# Redesigning a minibinder against arsenate reductase

The surface covered by this 65-residue minibinder, on an arsenate reductase from Bacteroidota, was a patchwork of helices and loops rich in lysine and arginine. All structures and binding effects described here were computed, and none was measured.

Target sequence: MEDKIYHLSTCDTNRKILAEVKPGKKVKQINIKENNISEEDLDYVAEQLGGYEQVFSRKAQKYRKLGLHERELSEQEIKQLILEEYTFLKRPVSIINGKAFAGYTKEMVEGLKAELHAKKK

Starting binder: GRPKHYYSRAFLIRVFRRIIADPNAHDEDRDFARLYLPLLQQGQLTPREMDPVMEIADEYLREQQ

The predicted pose of the binder on its target:
């Protein structure tokens, strides 16, 4: 599994996180506005984190705009929403050494930074 | 889980005003707070909508300390 970070280049929080964690040249940085998360990577991250809901952002403006706040969403519905609209992906989303990270809480950022800079072996 | 809704509406309004005014808050959280503050003030949020409201308040307060 290739090391990569999905981010939004126009997002100030994402830019600050990347500057803080310093991923290095071998980590692919993918701007989700240009290339949304692949189905394969989304399935992988969701499985590791305990469901598609764990990588779904209810902070997106379209959450309320599309009336999603008025009904229950199944895991399959959440998956399709994320694949169709990048703003529903919680960001950043990282796969580093096969470990998945999602979001921008201090705990998540510290975990990502630690994994990026862990000694090998 | 955690308790569903343990902050008062008045307290949430104060927190959201702080987020809006805080240049160090995450830009997504400021945008969310701007959108949702009038709805909090009017009491027009559904229980389902309160989940992200509570989550953002919790995360912000925790990150202050």
């Amino acid at each position: 599994m290739e090391d990569k970070i999905y981010h939004l280049s126009t997002c100030d929080t994402n830019r600050k996180i990347l500057a803080e964690v310093k991923p290095g040249k071998k980590v692919k940085q993918i701007n989700i506005k240009e290339n949304n998360i692949s189905e394969e990577d989304l399935d992988y991250v969701a499985e590791q984190l305990g469901g598609y809901e764990q990588v779904f952002s209810r902070k997106a403006q379209k959450y309320r705009k599309l009336g999603l706040h008025e009904r229950e969403l199944s895991e399959q519905e959440i998956k399709q929403l994320i694949l169709e609209e990048y703003t529903f992906l919680k960001r950043p989303v990282s796969i580093i050494n096969g470990k998945a990270f999602a979001g921008y809480t201090k705990e998540m950022v510290e975990g990502l930074k630690a994994e990026l800079h862990a000694k090998k072996k | 889980g955690r308790p569903k809704h343990y902050y008062s509406r008045a307290f949430l309004i104060r927190v959201f005003r702080r987020i809006i005014a805080d240049p160090n808050a995450h830009d997504e959280d400021r945008d969310f707070a701007r959108l949702y503050l009038p709805l909090l003030q009017q009491g027009q949020l559904t229980p389902r909508e309160m989940d992200p409201v509570m989550e953002i308040a919790d995360e912000y307060l925790r990150e202050q300390q």

Each trial mutated the incumbent, the best design so far, and was compared with it. Mutated residues always belong to the binder, and the partners they touched belong to the target.

## Trial 1: H26Q/T46S

Both positions lay in loops. His26 hydrogen-bonded to Thr13 and packed against it and Tyr104, while Thr46 grazed His69. Versus the incumbent, H26Q/T46S was predicted to bind worse. No reliable pose emerged, but losing the well-connected histidine seemed the likelier cause.

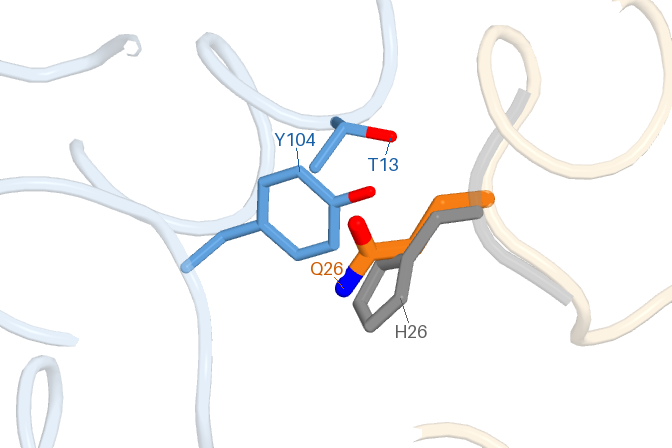
H26Q is shown near Thr13 and Tyr104, with the old side chain gray, the new one orange and target residues blue. Here and below, any dashes link polar atoms that lie close in one sampled model; only those that persist from model to model count as bonds in the text.

## Trial 2: E28P/D29E

In helix 2, Glu28 formed a salt bridge with Arg91, and Asp29 formed one with Lys59 while hydrogen-bonding to Tyr104. The variant showed a predicted loss of affinity. Both replacements kept only their packing on Tyr104, and binder Asp27 lost a hydrogen bond to Thr13 and sat near the like-charged target Asp12. Proline has no charge, and glutamate probably reached too far to reproduce aspartate's bonds.

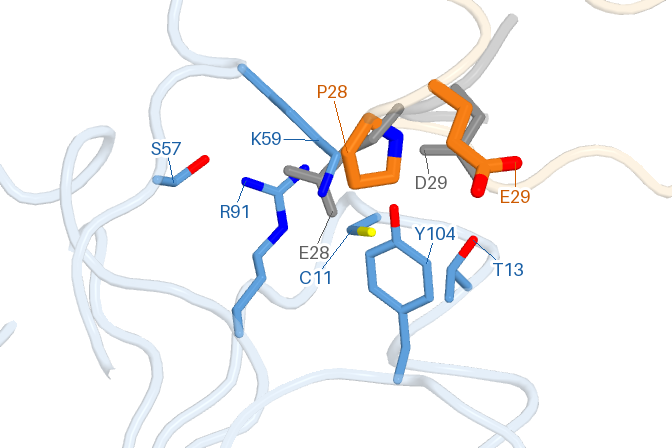
E28P/D29E is shown with target Thr13, Lys59, Arg91 and Tyr104.

## Trial 3: D27Y/E28R

Asp27, in helix 2, hydrogen-bonded to Thr13 and the backbone of Asp12; Glu28 paired with Arg91. The computed change in binding was a large decrease. The complex could not be modelled confidently. Tyrosine may have crowded a tight polar site, and arginine may have repelled Arg91.

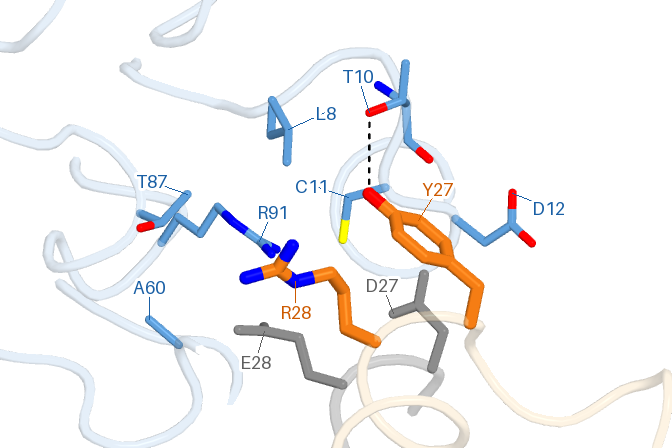
D27Y/E28R is shown with target Cys11, Asp12 and Arg91.

## Trial 4: D29E/E49R/E63L

Asp29 paired with Lys59. In helix 3, Glu49 bridged to Arg64 and rested on His69, while Glu63 skimmed Tyr104, Thr105 and Lys106. Predicted binding went down sharply, leaving no dependable pose. Reversing the charge opposite Arg64 was a plausible contributor.

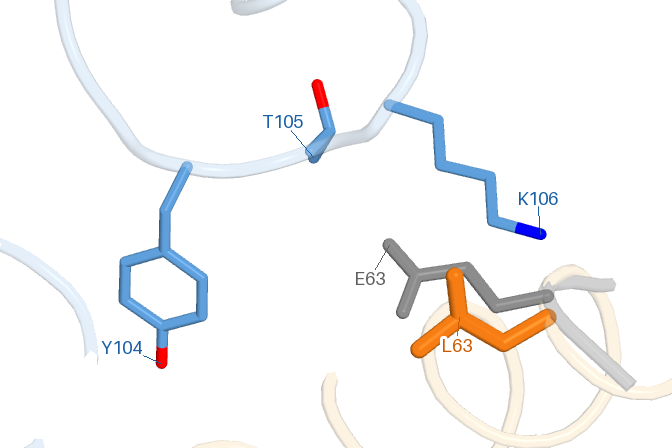
E63L, laid onto the earlier design's pose, is shown with target Tyr104, Thr105 and Lys106.

## Trial 5: E28D/L39R/I56S

Glu28 paired with Arg91, Leu39 in helix 2 lay against Arg64, and Ile56 in helix 3 against Lys59. The variant was expected to bind far less tightly than the incumbent. Its placement was uncertain, but Arg39 would bring positive charge toward Arg64, and Ser56 would offer Lys59 little nonpolar surface.

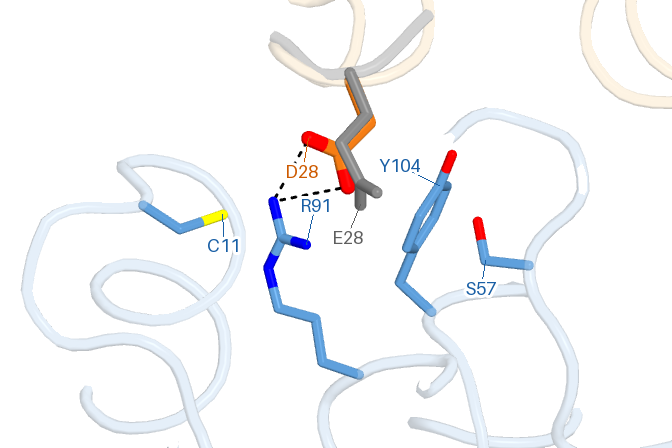
E28D is shown with target Ser57, Arg91 and Tyr104.

## Trial 6: P52I/I56V

In helix 3, Pro52 only brushed Arg58, and Ile56 packed against Lys59. Versus the incumbent, P52I/I56V was predicted to bind better. Ile52 packed against Arg58 and Tyr63, while Val56 kept the Lys59 contact. Added packing and the removal of a helix-straining proline could both have helped. This design became the incumbent.

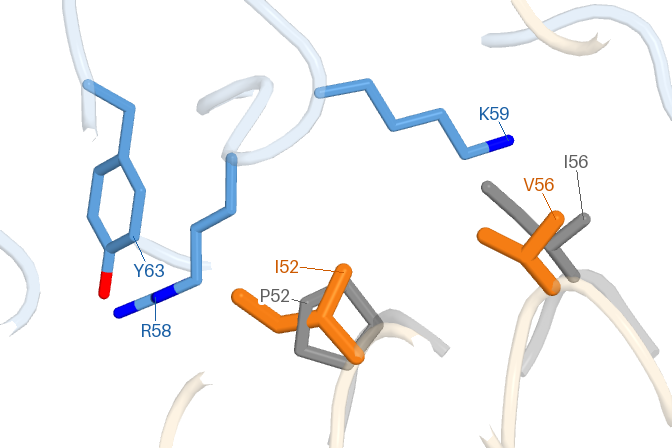
P52I/I56V is shown with target Arg58, Lys59 and Tyr63.

## Trial 7: E28V/E49R

In the new incumbent, Glu28 hydrogen-bonded to Ser57 and lay against Lys59 and Tyr104; Glu49 still bridged to Arg64. The variant showed a large predicted loss of affinity and had no convincing pose. Valine cannot make that side-chain hydrogen bond, and Arg49 probably repelled Arg64.

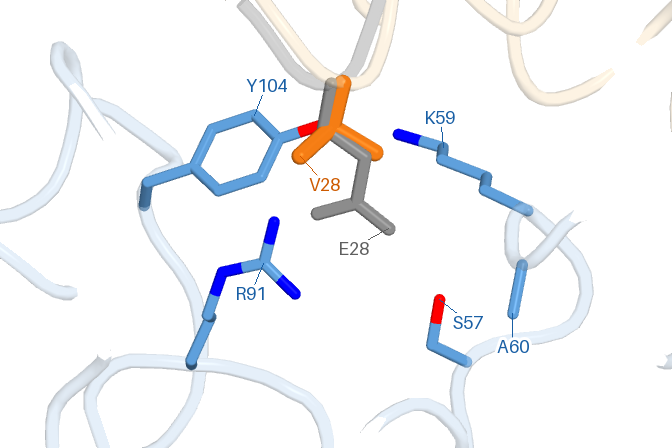
E28V is shown with target Ser57, Lys59, Arg91 and Tyr104.

## Trial 8: P23N/E28D/F32K

Pro23, in a loop, had no lasting contact. Glu28 bonded to Ser57, and Phe32 in helix 2 packed against Lys59. The computed change in binding was a steep decrease. With no reliable pose the cause stayed uncertain, though replacing a ring with lysine beside Lys59 would trade packing for repulsion.

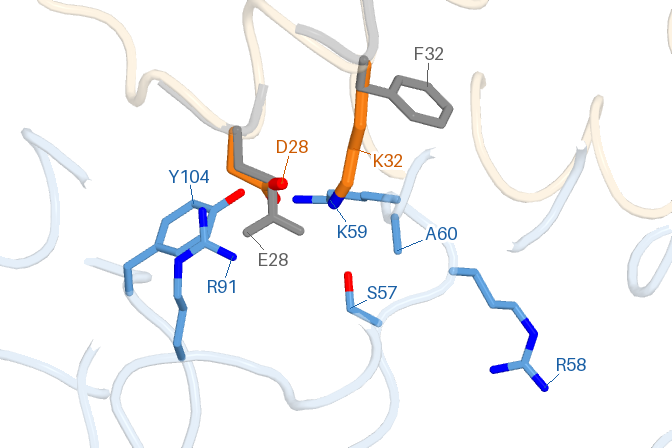
E28D/F32K, laid onto the earlier design's pose, is shown with target Ser57, Lys59 and Tyr104.

## Trial 9: D27F/E28R/E49Y

Asp27 bonded to Asp12 and Thr13, Glu28 to Ser57, and Glu49 to Arg64. Predicted binding fell a long way, and the binder could not be placed with confidence. Stripping these acids from a face opposite a basic surface probably spoiled both charge pairing and hydrogen bonding.

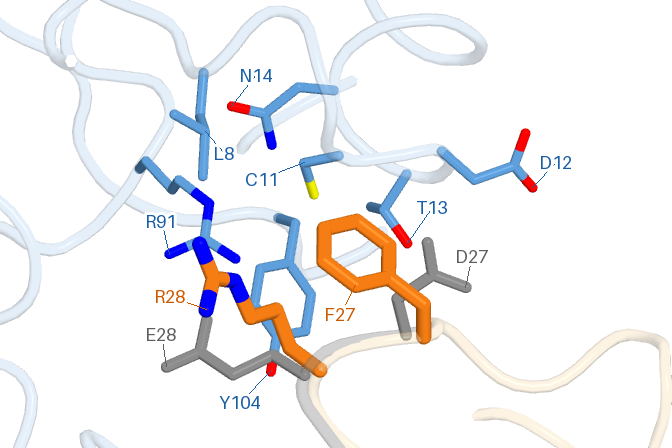
D27F/E28R, laid onto the earlier design's pose, is shown with target Asp12, Thr13 and Arg91.

## Trial 10: L39A/E49Q/E59Y

Leu39 and Glu49 both met Arg64, while Glu59 in helix 3 bridged to Lys59. The variant was expected to bind less tightly than the incumbent. Ala39 scarcely reached Arg64, Gln49 kept only His69, and Tyr59 packed against Tyr104 and Thr105. New contacts from binder Leu35 and Tyr36 apparently did not offset the lost salt bridges and leucine packing.

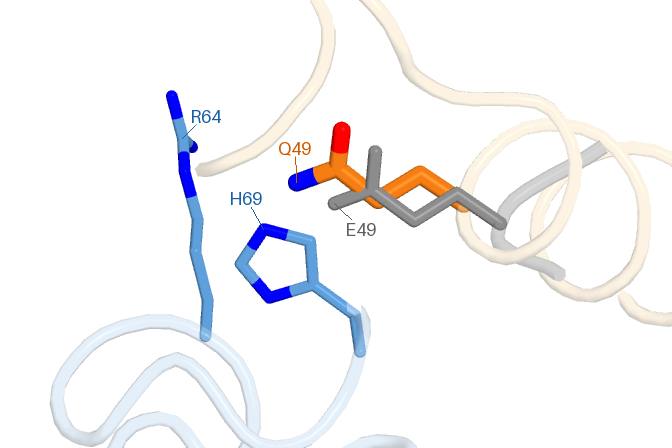
E49Q is shown with target Arg64 and His69.

## Trial 11: R48I/I52H

Arg48, in helix 3, lay against Arg71 and formed a salt bridge with Glu72; Ile52 touched Arg58 and Tyr63. Versus the incumbent, R48I/I52H was predicted to bind worse. Ile48 preserved the packing without the salt bridge, His52 lost Tyr63, and binder Glu28 lost its bond to Ser57. The positive charge at position 48 may have mattered because the target offered an acid there.

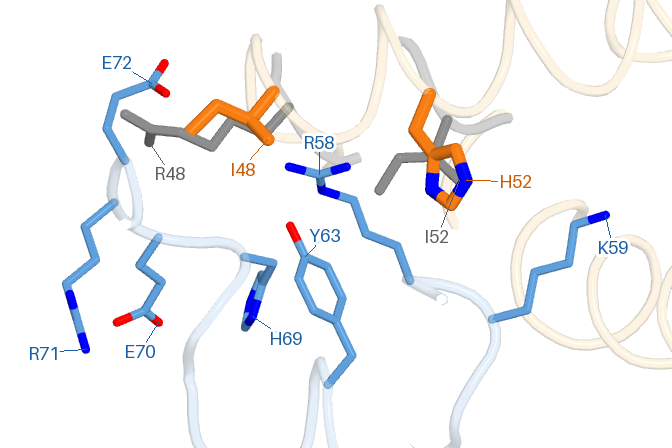
R48I/I52H is shown with target Arg58, Tyr63, Arg71 and Glu72.

## Trial 12: L35F/P47R

Neither Leu35 in helix 2 nor Pro47 in helix 3 touched the target consistently. The variant showed a predicted gain in affinity. Phe35 packed against Gln61, Arg64 and Lys65, and binder Glu49 added packing on Arg64. A broad ring suits the hydrocarbon stems of such long side chains and probably explained the gain, although Arg47, which made no stable contact, could have acted indirectly. Both mutations were carried forward.

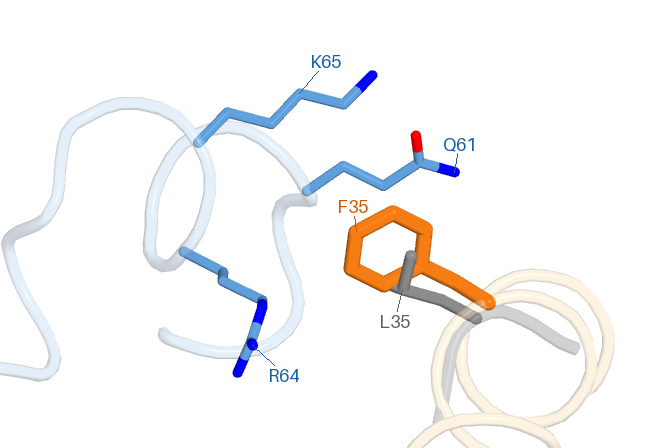
L35F is shown with target Gln61, Arg64 and Lys65.

## Trial 13: E28D/E59L

Glu28 now engaged Ser57, Lys59, Arg91 and Tyr104, and Glu59 bridged to Lys59. Computed binding was essentially unchanged, so the incumbent stayed. Asp28 retained Arg91 and Tyr104, while Leu59 exchanged its salt bridge for packing on Thr105. Binder His26 lost its bond to Thr13, but Asp27 gained contact with Cys11. Gains and losses may have cancelled, and the tolerance of E28D pointed toward its companion mutations in trials 5 and 8.

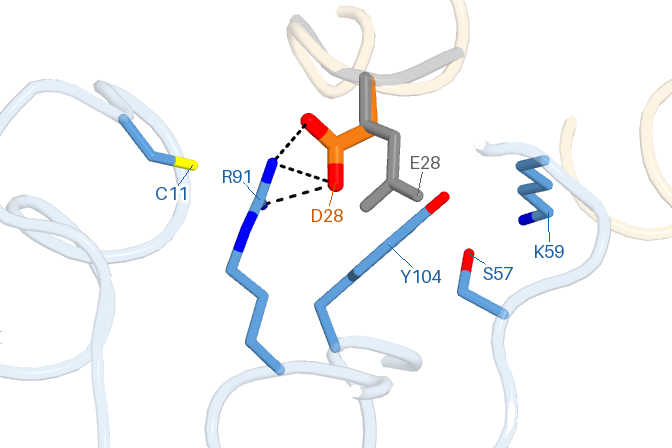
E28D is shown with target Ser57, Lys59, Arg91 and Tyr104.

## Trial 14: H26F/E63V

His26 hydrogen-bonded to Thr13, while Glu63 lay at the fringe near Lys106. Predicted binding went down sharply. Phe26 packed against Thr13, Lys16 and Tyr104 but could not hydrogen-bond, and Val63 made no lasting contact. Binder Asp27, Glu28 and Glu59 also lost polar links to Asp12, Ser57 and Lys59, respectively. This wider disruption probably mattered, since the preceding variant had tolerated losing the histidine's bond.

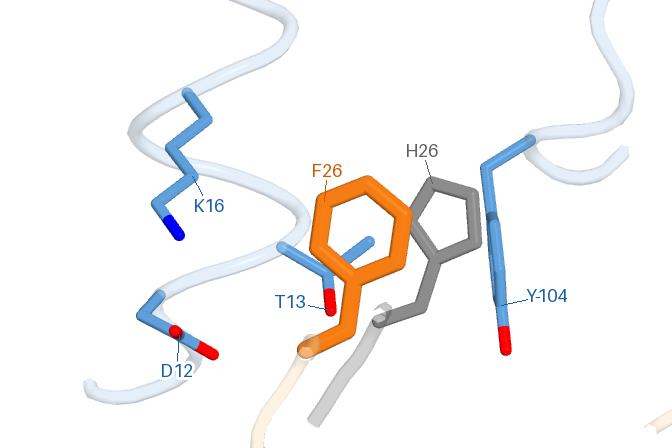
H26F is shown with target Thr13, Lys16 and Tyr104.

## Trial 15: F35M/E49D

Phe35 covered Gln61, Arg64 and Lys65, and Glu49 both packed against and bridged to Arg64. The variant was expected to bind less tightly than the incumbent. Met35 touched only Gln61; Asp49 kept the salt bridge but lost the packing on Arg64. Despite a new bridge from binder Glu55 to Arg58, thinner coverage of Arg64 seemed costly.

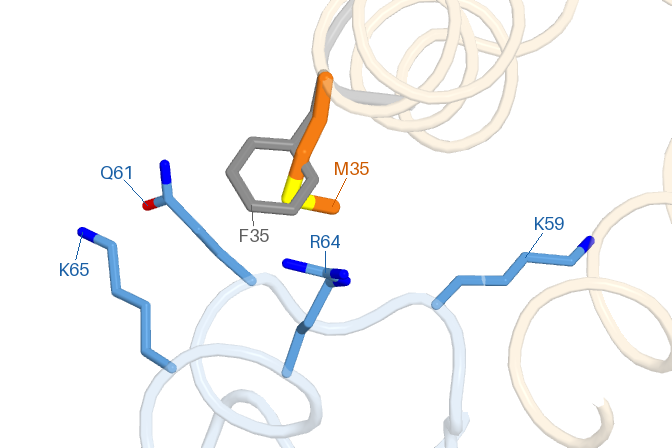
F35M is shown with target Gln61, Arg64 and Lys65.

## Trial 16: E28K/D29E/L45Y

Glu28 and Asp29 paired with Arg91 and Lys59, and Leu45, in a loop, grazed Arg64. Versus the incumbent, the variant was predicted to bind far worse. No trustworthy pose was found, but Lys28 would face positive charges, and Glu29 had already failed to reproduce aspartate's bonds in trial 2.

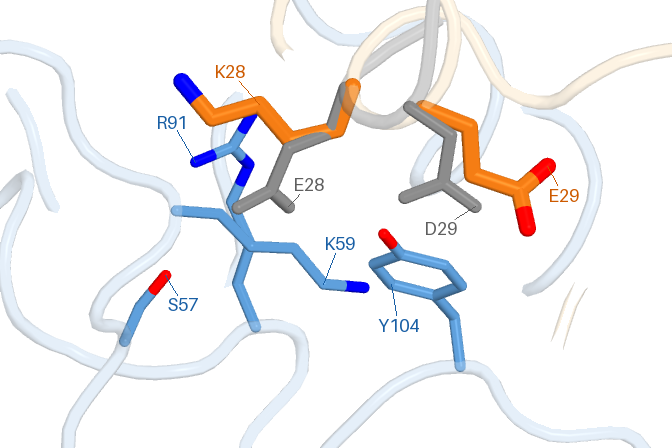
E28K/D29E, laid onto the earlier design's pose, is shown with target Lys59, Arg91 and Tyr104.

## Trial 17: E49S/E59Y

Glu49 and Glu59 formed salt bridges with Arg64 and Lys59. The variant showed a large predicted loss of affinity, and its pose was unresolved. Because position 59 had tolerated leucine, suspicion fell on Ser49, short and uncharged, though tyrosine's bulk could have contributed.

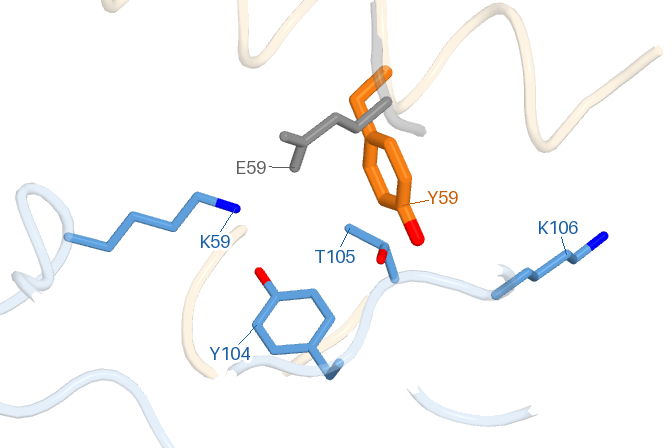
E59Y is shown with target Lys59, Tyr104, Thr105 and Lys106.

## Trial 18: F16L/L39Y/I52V

Phe16, in helix 1, had no persistent target contact. Leu39 packed against Arg64, and Ile52 against Arg58 and Tyr63. The computed change in binding was an increase, making this the incumbent. Leu16 stayed off the interface, Tyr39 packed against Arg64, Val52 kept only Arg58, and binder Asp27 gained contact with Cys11. An aromatic ring can lie favorably against arginine, but the contacts did not clearly explain the gain.

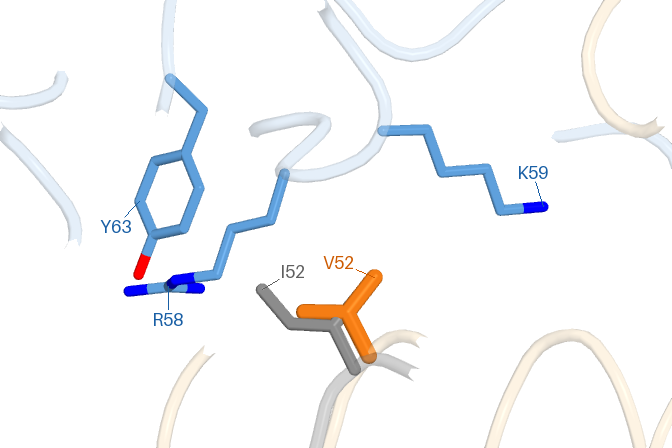
I52V is shown with target Arg58, Lys59 and Tyr63.

## The resulting design

The best design overall carried F16L/L35F/L39Y/P47R/P52V/I56V. It had a confidently modelled interface and was predicted to bind far better than the starting binder.

Final binder: GRPKHYYSRAFLIRVLRRIIADPNAHDEDRDFARFYLPYLQQGQLTRREMDVVMEVADEYLREQQ

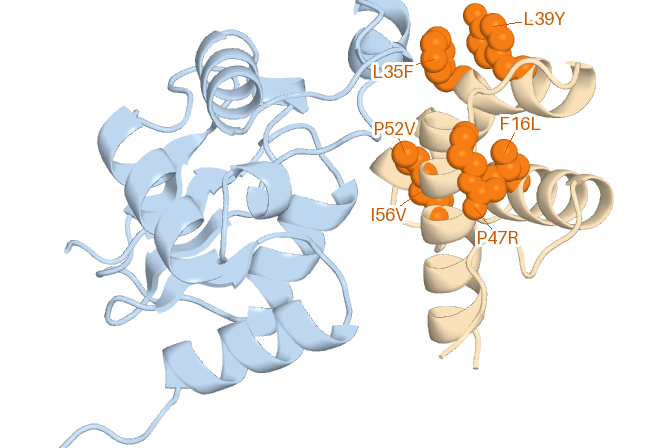
The final complex is shown with the target pale blue, the binder pale orange and side chains differing from the start as orange spheres.

## What this target wants from a binder

Because mutations always came in groups, preferences at single positions remain inferences. The predictions favored a polar cluster at the start of helix 2: histidine at binder position 26 and aspartate at 27 for target Thr13 and Asp12, an acid of either length at 28 for Arg91, and aspartate at 29 for Lys59 and Tyr104.

They also favored covering the target's long basic side chains. Binder Phe35, Tyr36 and Tyr39 surrounded target Arg64, with Glu49 supplying both countercharge and packing. Binder Phe32 and Val56 lay against Lys59, and a branched nonpolar residue at 52 suited Arg58. Binder Arg48 complemented target Glu72, while position 59 appeared able to trade charge for packing.

The predictions argued against positive charges at binder positions 28, 32, 39 and 49, bulky rings at 27, lengthening Asp29, and shrinking the side chains around target Arg64.